# Side-chain changes in a nanobody against a YopX domain protein

The target is the YopX protein domain-containing protein of *Tamlana carrageenivorans*.

Target sequence: MDREIKFRFWDKTLNKMIYRALLPYDCEHKDIKVMQFTGFKDCKGVDIYEGDILTSIDIFDKSEQVYWCETYGGWMLDMTDSQDQKDGTVLGSDLEDFQFYVSGNIYENK

Starting nanobody, numbered sequentially along its chain: QVQLVESGGGLVQVGGSLRLSCVVSGSYGGKNRMGWYRQAPGKRREMVADISNDGNTYYAGSVKGRFTISRDNAKKTSYLQMNNVKPEDTGVYYCRLRALFSYWGQGTQVTVSS

The predicted pose of the binder on its target:
């Protein structure tokens, strides 16, 4: 099974999200934030990236951020209910059981 | 090996009340959420209620004001108090533990009769 590897970039100077191939300068530029494609799609077929905010179709009030968890070594949904440490669940597991859609991301939908 | 066992399902008359319980056994780490979901014949499974480790609750609009979720962390148990039940509340009710992974019970039937 071939895994698609691609990125998107938040350009802080332009205040704009950019979808293109990764260049060497992207990893070193302080005004560029690189976000990785997770390999998953939402219920509408939209690619899910690092930093996306997902909303459950079943519960319209609940929005959770996609992040990389160093401890688990994988993509997670942020279930944090308080100001303490992040508390997450495995992204792929939740997508299998319920439908989520991308409702924003940490840069565009403030 | 995490196991969830539901109890308290059965037949209840319209306008009546029923209390469901879910006992979690086994080892799971970290904070978690406990929830109740239901599935009516021919429909997809839907969330009914959800409760965080700290006691914050969420409810589906169709049950808000009628159902109450609670949990006892020492007993590893969640409860769903169903009041003023309606025919549309009929279905199989599943408990869920949402931790690093999600775990489900086998389901308990609730049937609302007139």
């Amino acid at each position: 099974m071939d895994r698609e590897i691609k990125f998107r970039f938040w350009d802080k100077t332009l205040n704009k999200m950019i979808y293109r191939a990764l260049l060497p300068y992207d990893c070193e530029h302080k005004d560029i934030k690189v976000m990785q494609f997770t390999g998953f799609k939402d219920c509408k077929g939209v690619d899910i990236y690092e930093g996306d905010i997902l909303t459950s179709i079943d519960i319209f009030d609940k929005s959770e951020q996609v992040y990389w968890c160093e401890t688990y070594g994988g993509w997670m949904l942020d279930m944090t209910d308080s100001q303490d440490q992040k508390d997450g669940t495995v992204l792929g597991s939740d997508l299998e059981d319920f439908q989520f859609y991308v409702s924003g991301n940490i840069y565009e939908n403030k | 090996q995490v196991q969830l066992v539901e109890s308290g399902g059965g037949l209840v008359q319209v306008g009546g009340s029923l209390r469901l319980s879910c006992v979690v056994s086994g080892s799971y780490g970290g904070k978690n959420r406990m929830g109740w979901y239901r599935q009516a014949p021919g429909k997809r499974r839907e969330m009914v209620a959800d409760i965080s480790n700290d006691g914050n609750t969420y409810y589906a609009g169709s049950v808000k004001g009628r159902f109450t979720i609670s949990r006892d962390n020492a007993k590893k148990t969640s409860y769903l108090q169903m009041n003023n039940v309606k025919p549309e509340d009929t279905g199989v009710y599943y408990c869920r533990l949402r931790a690093l992974f999600s775990y489900w019970g086998q389901g308990t039937q609730v049937t609302v009769s007139s």

None of these binders has been made or assayed, so all structures and effects on binding are predictions.

## Trial 1: Position 101

The first change is F to Y at position 101 in CDR3, where the phenyl ring rests against target Y72 and V90. Predicted affinity is essentially unchanged, so the starting design remains the parent sequence, the best so far and the basis for the next trial. Tyrosine keeps V90 but loses Y72, and its hydroxyl appears to add nothing.

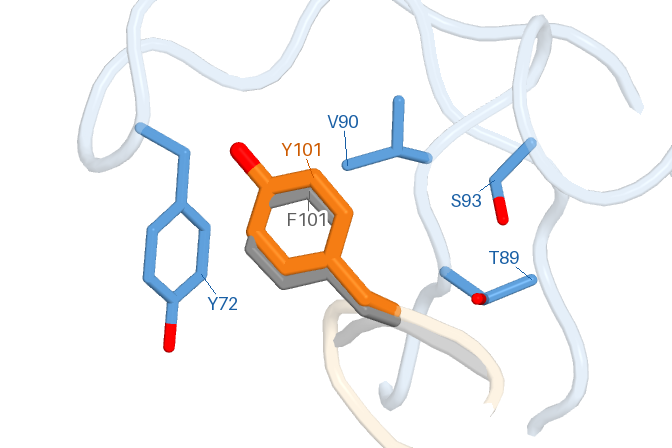
F to Y at position 101 near target Y72 and V90, with the old side chain gray, the new one orange and target residues blue. Dashes in these pictures mark polar contacts in a single prediction; the text goes by what most predictions agree on, which may be fewer bonds.

## Trial 2: Position 56

In CDR2, N changes to D at position 56, replacing an amide that hydrogen-bonds to target D81. This is predicted to destabilize the complex, and N56 stays. The variant cannot be placed reliably on the target, but repulsion between neighboring carboxylates is a plausible cause.

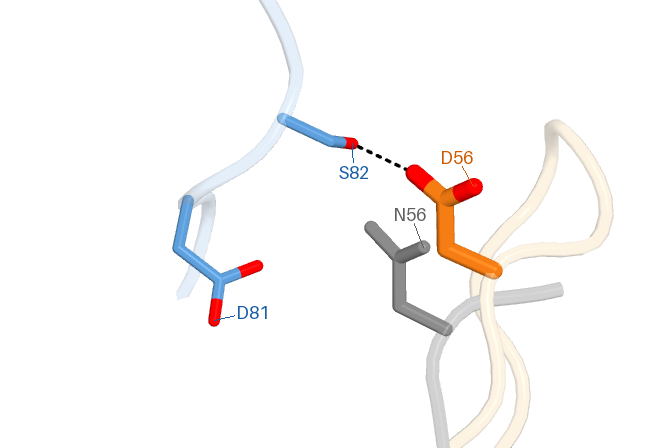
N to D at position 56, with target D81 and S82.

## Trial 3: Position 33

The change is R to Y at position 33 in CDR1. The arginine touches target M79 and forms a salt bridge with D81, but lies near the positive K62. Predicted affinity rises, and the variant becomes the parent sequence.

Tyrosine keeps M79, while binder K31 gains contact with M79 and a backbone hydrogen bond to target D87. The salt bridge disappears, as do the hydrogen bonds from binder S52 and N56 to D81. A broad, neutral ring probably repays these losses by covering the methionine without repelling K62.

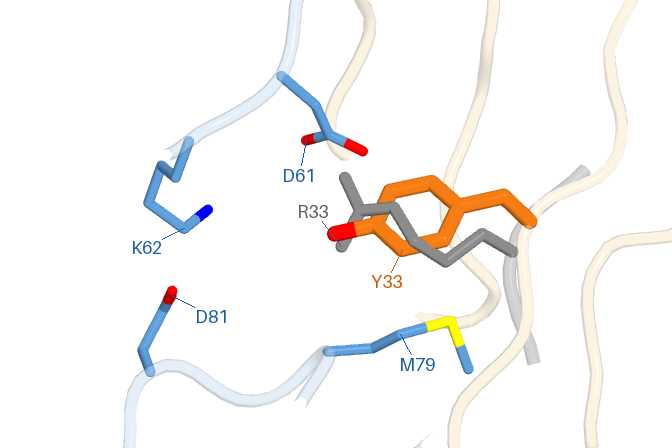
R to Y at position 33, with target K62, M79 and D81.

## Trial 4: Position 99

Next comes A to L at position 99, a CDR3 residue whose backbone hydrogen-bonds to target T89. The change is computed to be strongly unfavorable and is discarded. No dependable binding geometry emerges; leucine may be too bulky where the loop runs so close to the target.

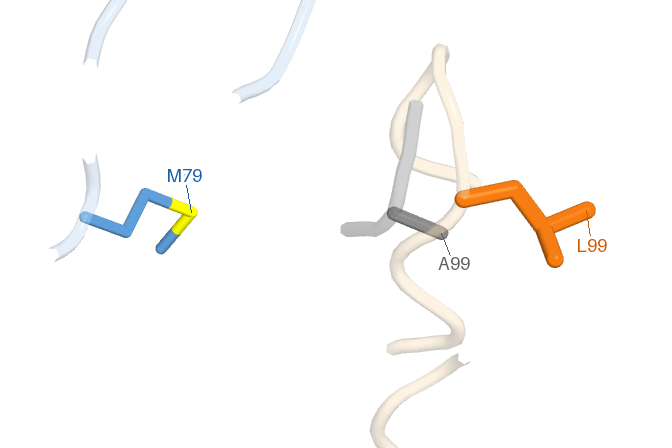
A to L at position 99, with target M79.

## Trial 5: Position 98

Here R changes to K at position 98. This CDR3 arginine forms salt bridges with target E64 and D94 and lies against M79 and T89. Predicted affinity falls sharply, so R98 is retained. The variant's placement is uncertain, but charge alone seems insufficient: lysine lacks the reach and the flat guanidinium group that can span both acids.

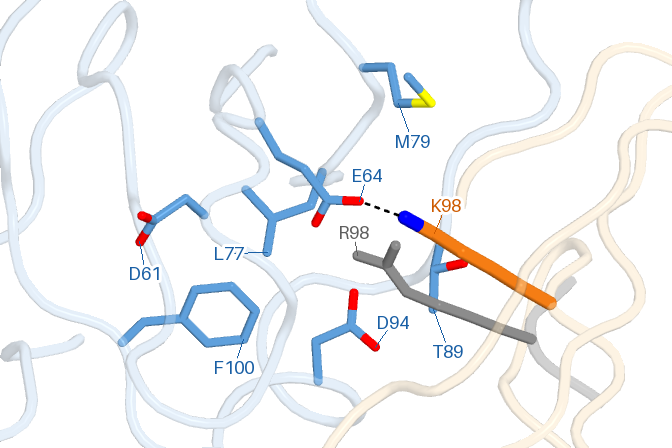
R to K at position 98, with target E64, M79, T89 and D94.

## Trial 6: Positions 28 and 100

This trial combines Y to F at position 28 with L to R at position 100. Y28, in CDR1, has no persistent target contact. L100, in CDR3, nestles against target Y72, M76 and V90, and its backbone hydrogen-bonds to T89 and V90. Together the changes are predicted to stabilize the complex, and both enter the parent sequence.

Arginine preserves the backbone bonds and Y72 but gives up packing with M76 and V90, and binder S102 loses its hydrogen bond to target D94. F28 also stays clear of the target, so the contacts do not explain the gain.

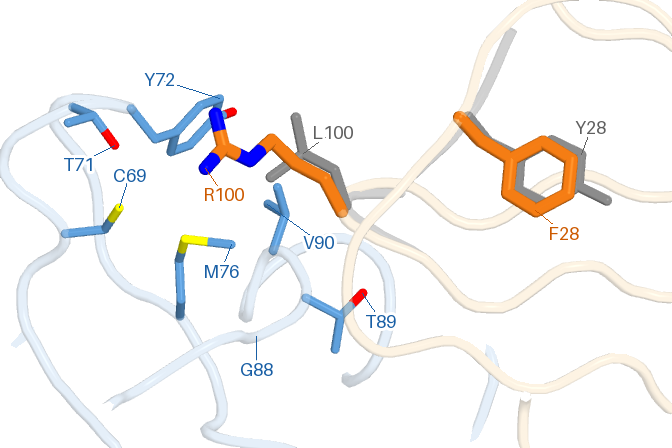
L to R at position 100, made alongside Y to F at position 28, with target Y72, M76, T89 and V90.

## Trial 7: Position 100

With F28 in place, R changes to L at position 100, removing the arginine that leans on target Y72. Predicted affinity increases, and this becomes the parent sequence.

Leucine recovers M76 and V90, and the S102 bond returns. In the binder framework, Y37 gains a hydrogen bond to the backbone of target D58, and M47 shifts from target I59 to I57. The hydrophobic patch seems to prefer a nonpolar partner. Since this design differs from that of trial 3 only by F28, the phenylalanine probably accounts for the gain in trial 6, by an unexplained route.

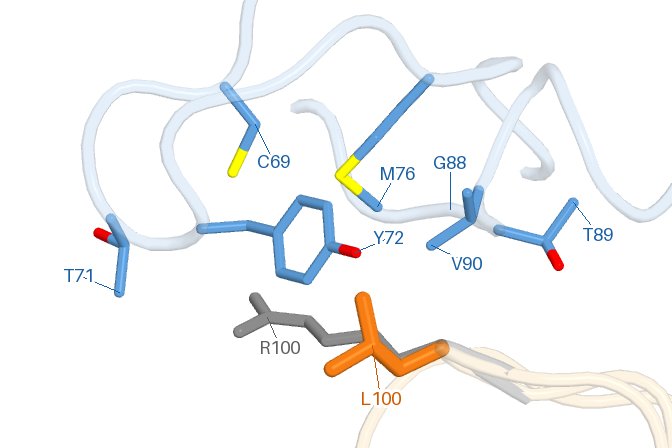
R to L at position 100, with target Y72, M76 and V90.

## Trial 8: Positions 33 and 59

Y to A at position 33 accompanies Y to Q at position 59. Y33 now lies against target K62 and M79, whereas Y59, in CDR2, only grazes F60. The pair is predicted to destabilize the complex severely and is dropped. No trustworthy bound structure results. Losing the ring over M79 is a likely cost, although neither change is tested alone.

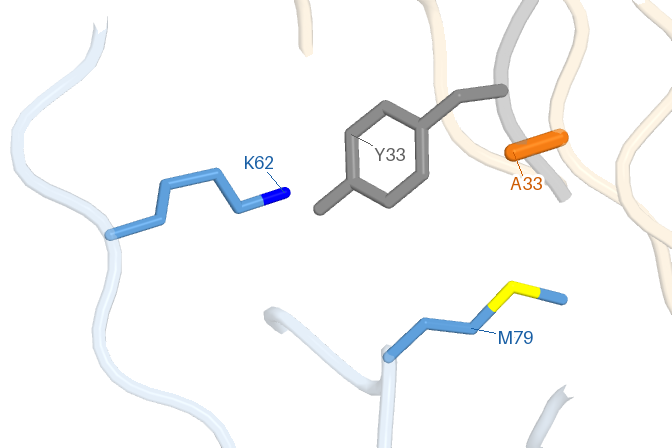
Y to A at position 33, with target K62 and M79.

## Trial 9: Position 58

In CDR2, Y changes to N at position 58, whose ring contacts target F60 and K62. Predicted affinity decreases, and the parent sequence stands. Asparagine reaches only F60, while binder Y37, M47 and D50 lose their contacts with target D58, I57 and F60, respectively. The large ring may help seat this whole face against the target loop.

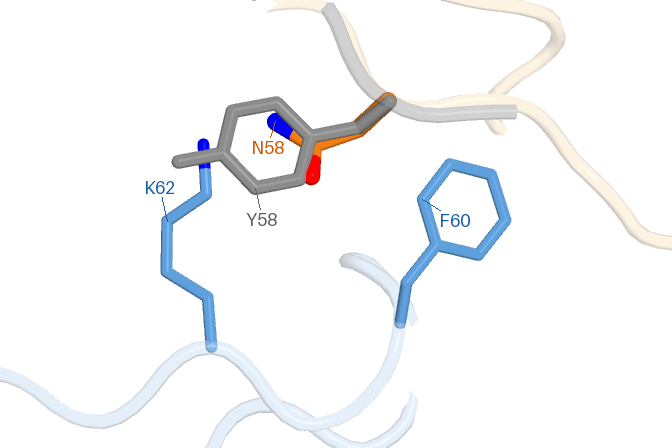
Y to N at position 58, with target F60 and K62.

## Trial 10: Positions 29 and 58

G to S at position 29, a CDR1 site with no lasting target contact, joins Y to N at position 58, which again removes the ring from target F60 and K62. The combination is computed to be unfavorable and is not kept. Neither new residue engages the target steadily, and the same neighboring contacts vanish as in trial 9. N58 alone could account for the result.

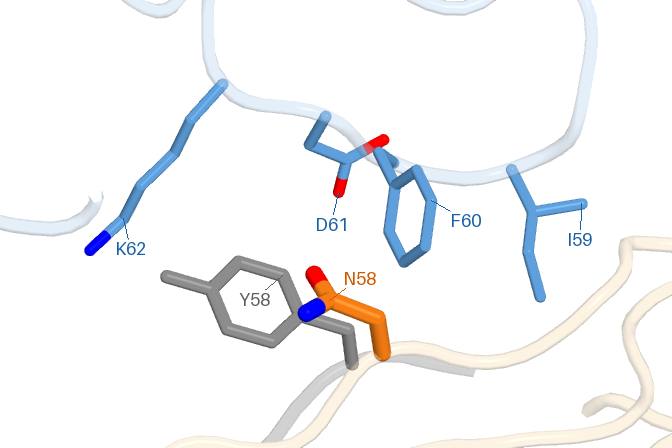
Y to N at position 58, with target I59, F60 and K62.

## Trial 11: Position 33

The change is Y to H at position 33, where tyrosine covers target K62 and M79. Predicted affinity falls steeply, so Y33 remains. Histidine touches M79 and hydrogen-bonds to its backbone, but loses K62, and binder K31 lets go of target M79, T80 and D87. The smaller, more polar ring apparently supports CDR1 poorly despite its new bond.

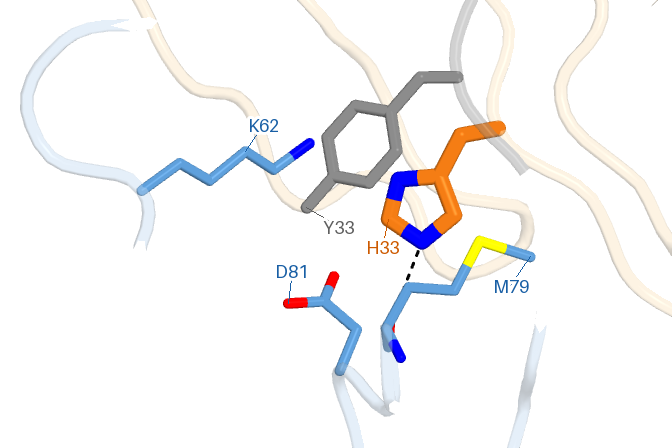
Y to H at position 33, with target K62, M79 and D81.

## Trial 12: Positions 50 and 101

D to L at position 50 is paired with F to I at position 101. D50, in CDR2, touches target F60 and forms a salt bridge with K62; F101 contacts Y72 and V90. Predicted affinity decreases greatly, and both changes are rejected. L50 meets only target I59, and I101 only V90. Leaving K62 without its acidic partner may be costly, but the effects cannot be separated.

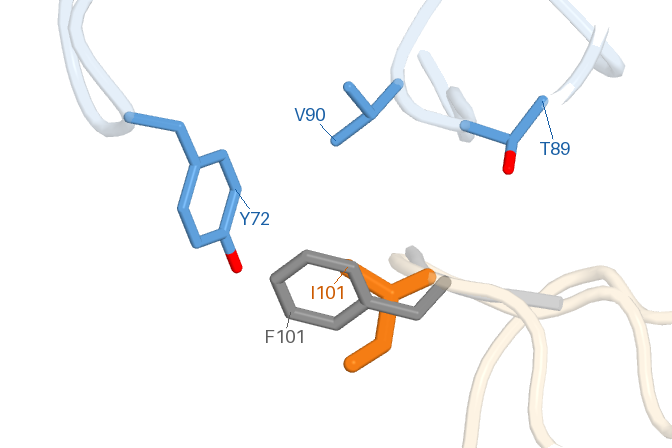
F to I at position 101, with target Y72 and V90.

## Trial 13: Position 100

This trial makes L to I at position 100, within the patch of target Y72, M76 and V90. Though conservative, the change is computed to be highly unfavorable, and L100 is kept. The backbone bonds at this position survive, but packing against V90 is lost, along with the bond from binder Y37 to target D58. Branching nearer the backbone probably fits the patch badly, making shape as important as hydrophobicity.

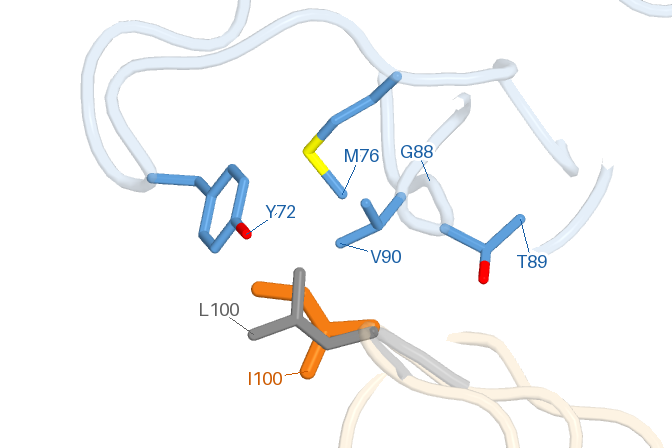
L to I at position 100, with target Y72, M76 and V90.

## Trial 14: Positions 33 and 59

Y to S at position 33 removes the ring from target K62 and M79, while Y to Q at position 59 alters a marginal contact with F60. Predicted affinity falls substantially, and the parent sequence is unchanged. Serine scarcely reaches M79, and glutamine brushes F60 much as before. This suggests a need for bulk at position 33, though Q59 may contribute.

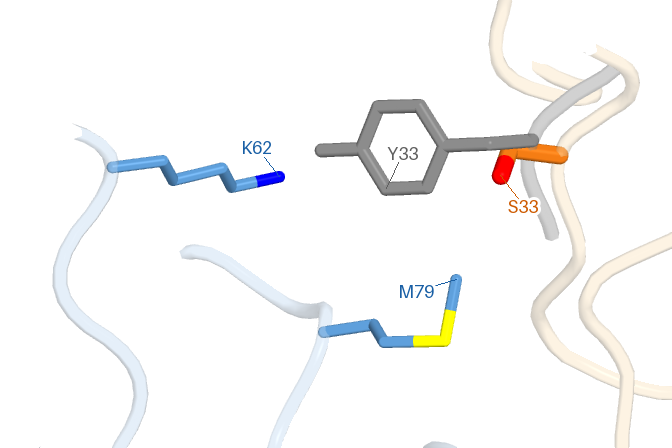
Y to S at position 33, with target K62 and M79.

## Trial 15: Positions 58 and 99

The changes are Y to E at position 58, beside target F60 and K62, and A to G at position 99, whose backbone bonds to T89. They are predicted to destabilize the complex and are set aside. Glutamate keeps F60 but forms no salt bridge with K62. Glycine retains the backbone bond, yet may loosen CDR3, and binder R96 loses its salt bridge with target D97. Either change could be responsible.

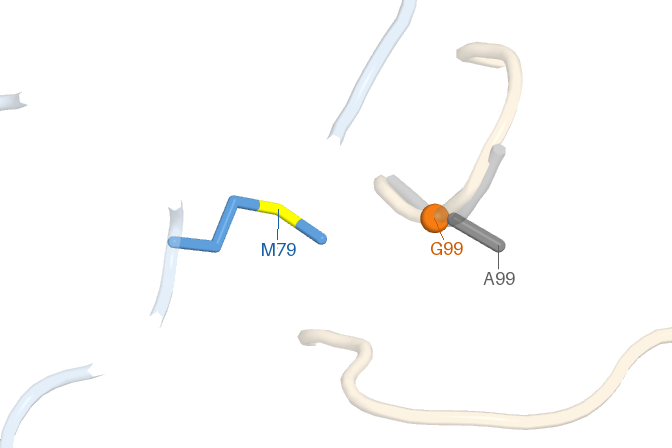
A to G at position 99, with target M79.

## Trial 16: Positions 33 and 96

Y to D at position 33, over target K62 and M79, comes with R to K at position 96. This CDR3 arginine forms salt bridges with target D94 and D97 and touches F98. The pair is computed to be very unfavorable and is not adopted. D33 keeps M79 and gains a salt bridge with K62, whereas K96 keeps only F98. The new ion pair seemingly cannot offset the combined loss of the ring and the arginine's bridges.

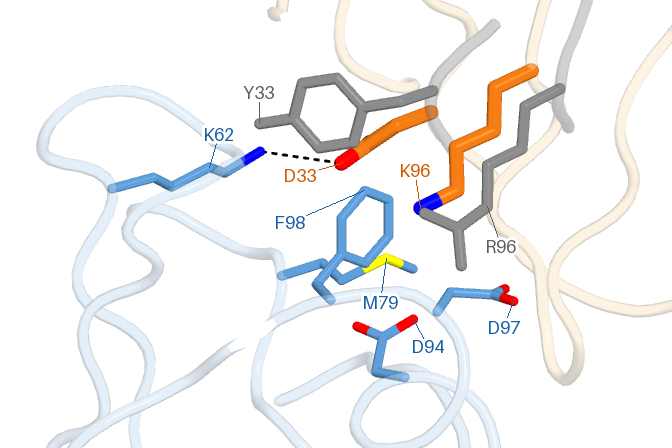
Y to D at position 33 and R to K at position 96, with target K62, M79, D94, D97 and F98.

## What the target favors

The best design comes from trial 7 and carries Y to F at position 28 and R to Y at position 33. Its predicted affinity rises far above that of the start, although the modelled interface is only moderately certain.

Final sequence: QVQLVESGGGLVQVGGSLRLSCVVSGSFGGKNYMGWYRQAPGKRREMVADISNDGNTYYAGSVKGRFTISRDNAKKTSYLQMNNVKPEDTGVYYCRLRALFSYWGQGTQVTVSS

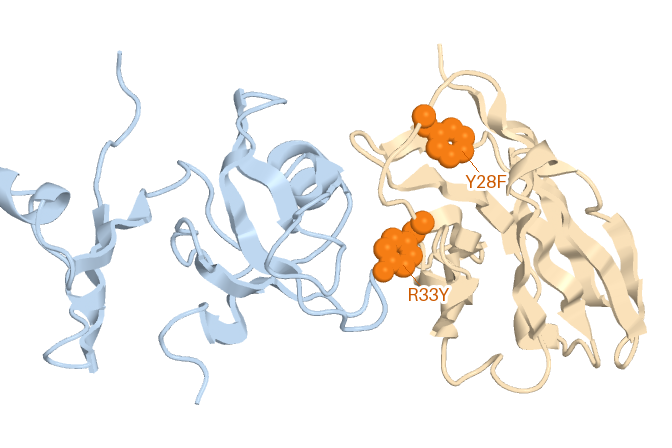
The final complex, with the target pale blue, the binder pale orange and side chains differing from the start as orange spheres.

In CDR3, the predictions favor arginines at binder positions 96 and 98 facing the target's acidic E64, D94 and D97, with the clearest evidence at 98. They favor a small residue at 99 and leucine at 100, where the backbone bonds to target T89 and V90 and the side chain fits against Y72, M76 and V90. Either F or Y serves at 101.

Around target F60, K62 and M79, they favor tyrosines at binder positions 33 and 58, and probably the acidic D50 opposite K62. Phenylalanine at 28 is preferred without touching the target, while framework Y37, M47 and W104 complete the modelled interface.

The changes to avoid, on these predictions, are a positive or smaller side chain at 33, loss of the ring at 58, lysine at 98, bulk at 99, arginine or isoleucine at 100, and an acid at 56 beside target D81.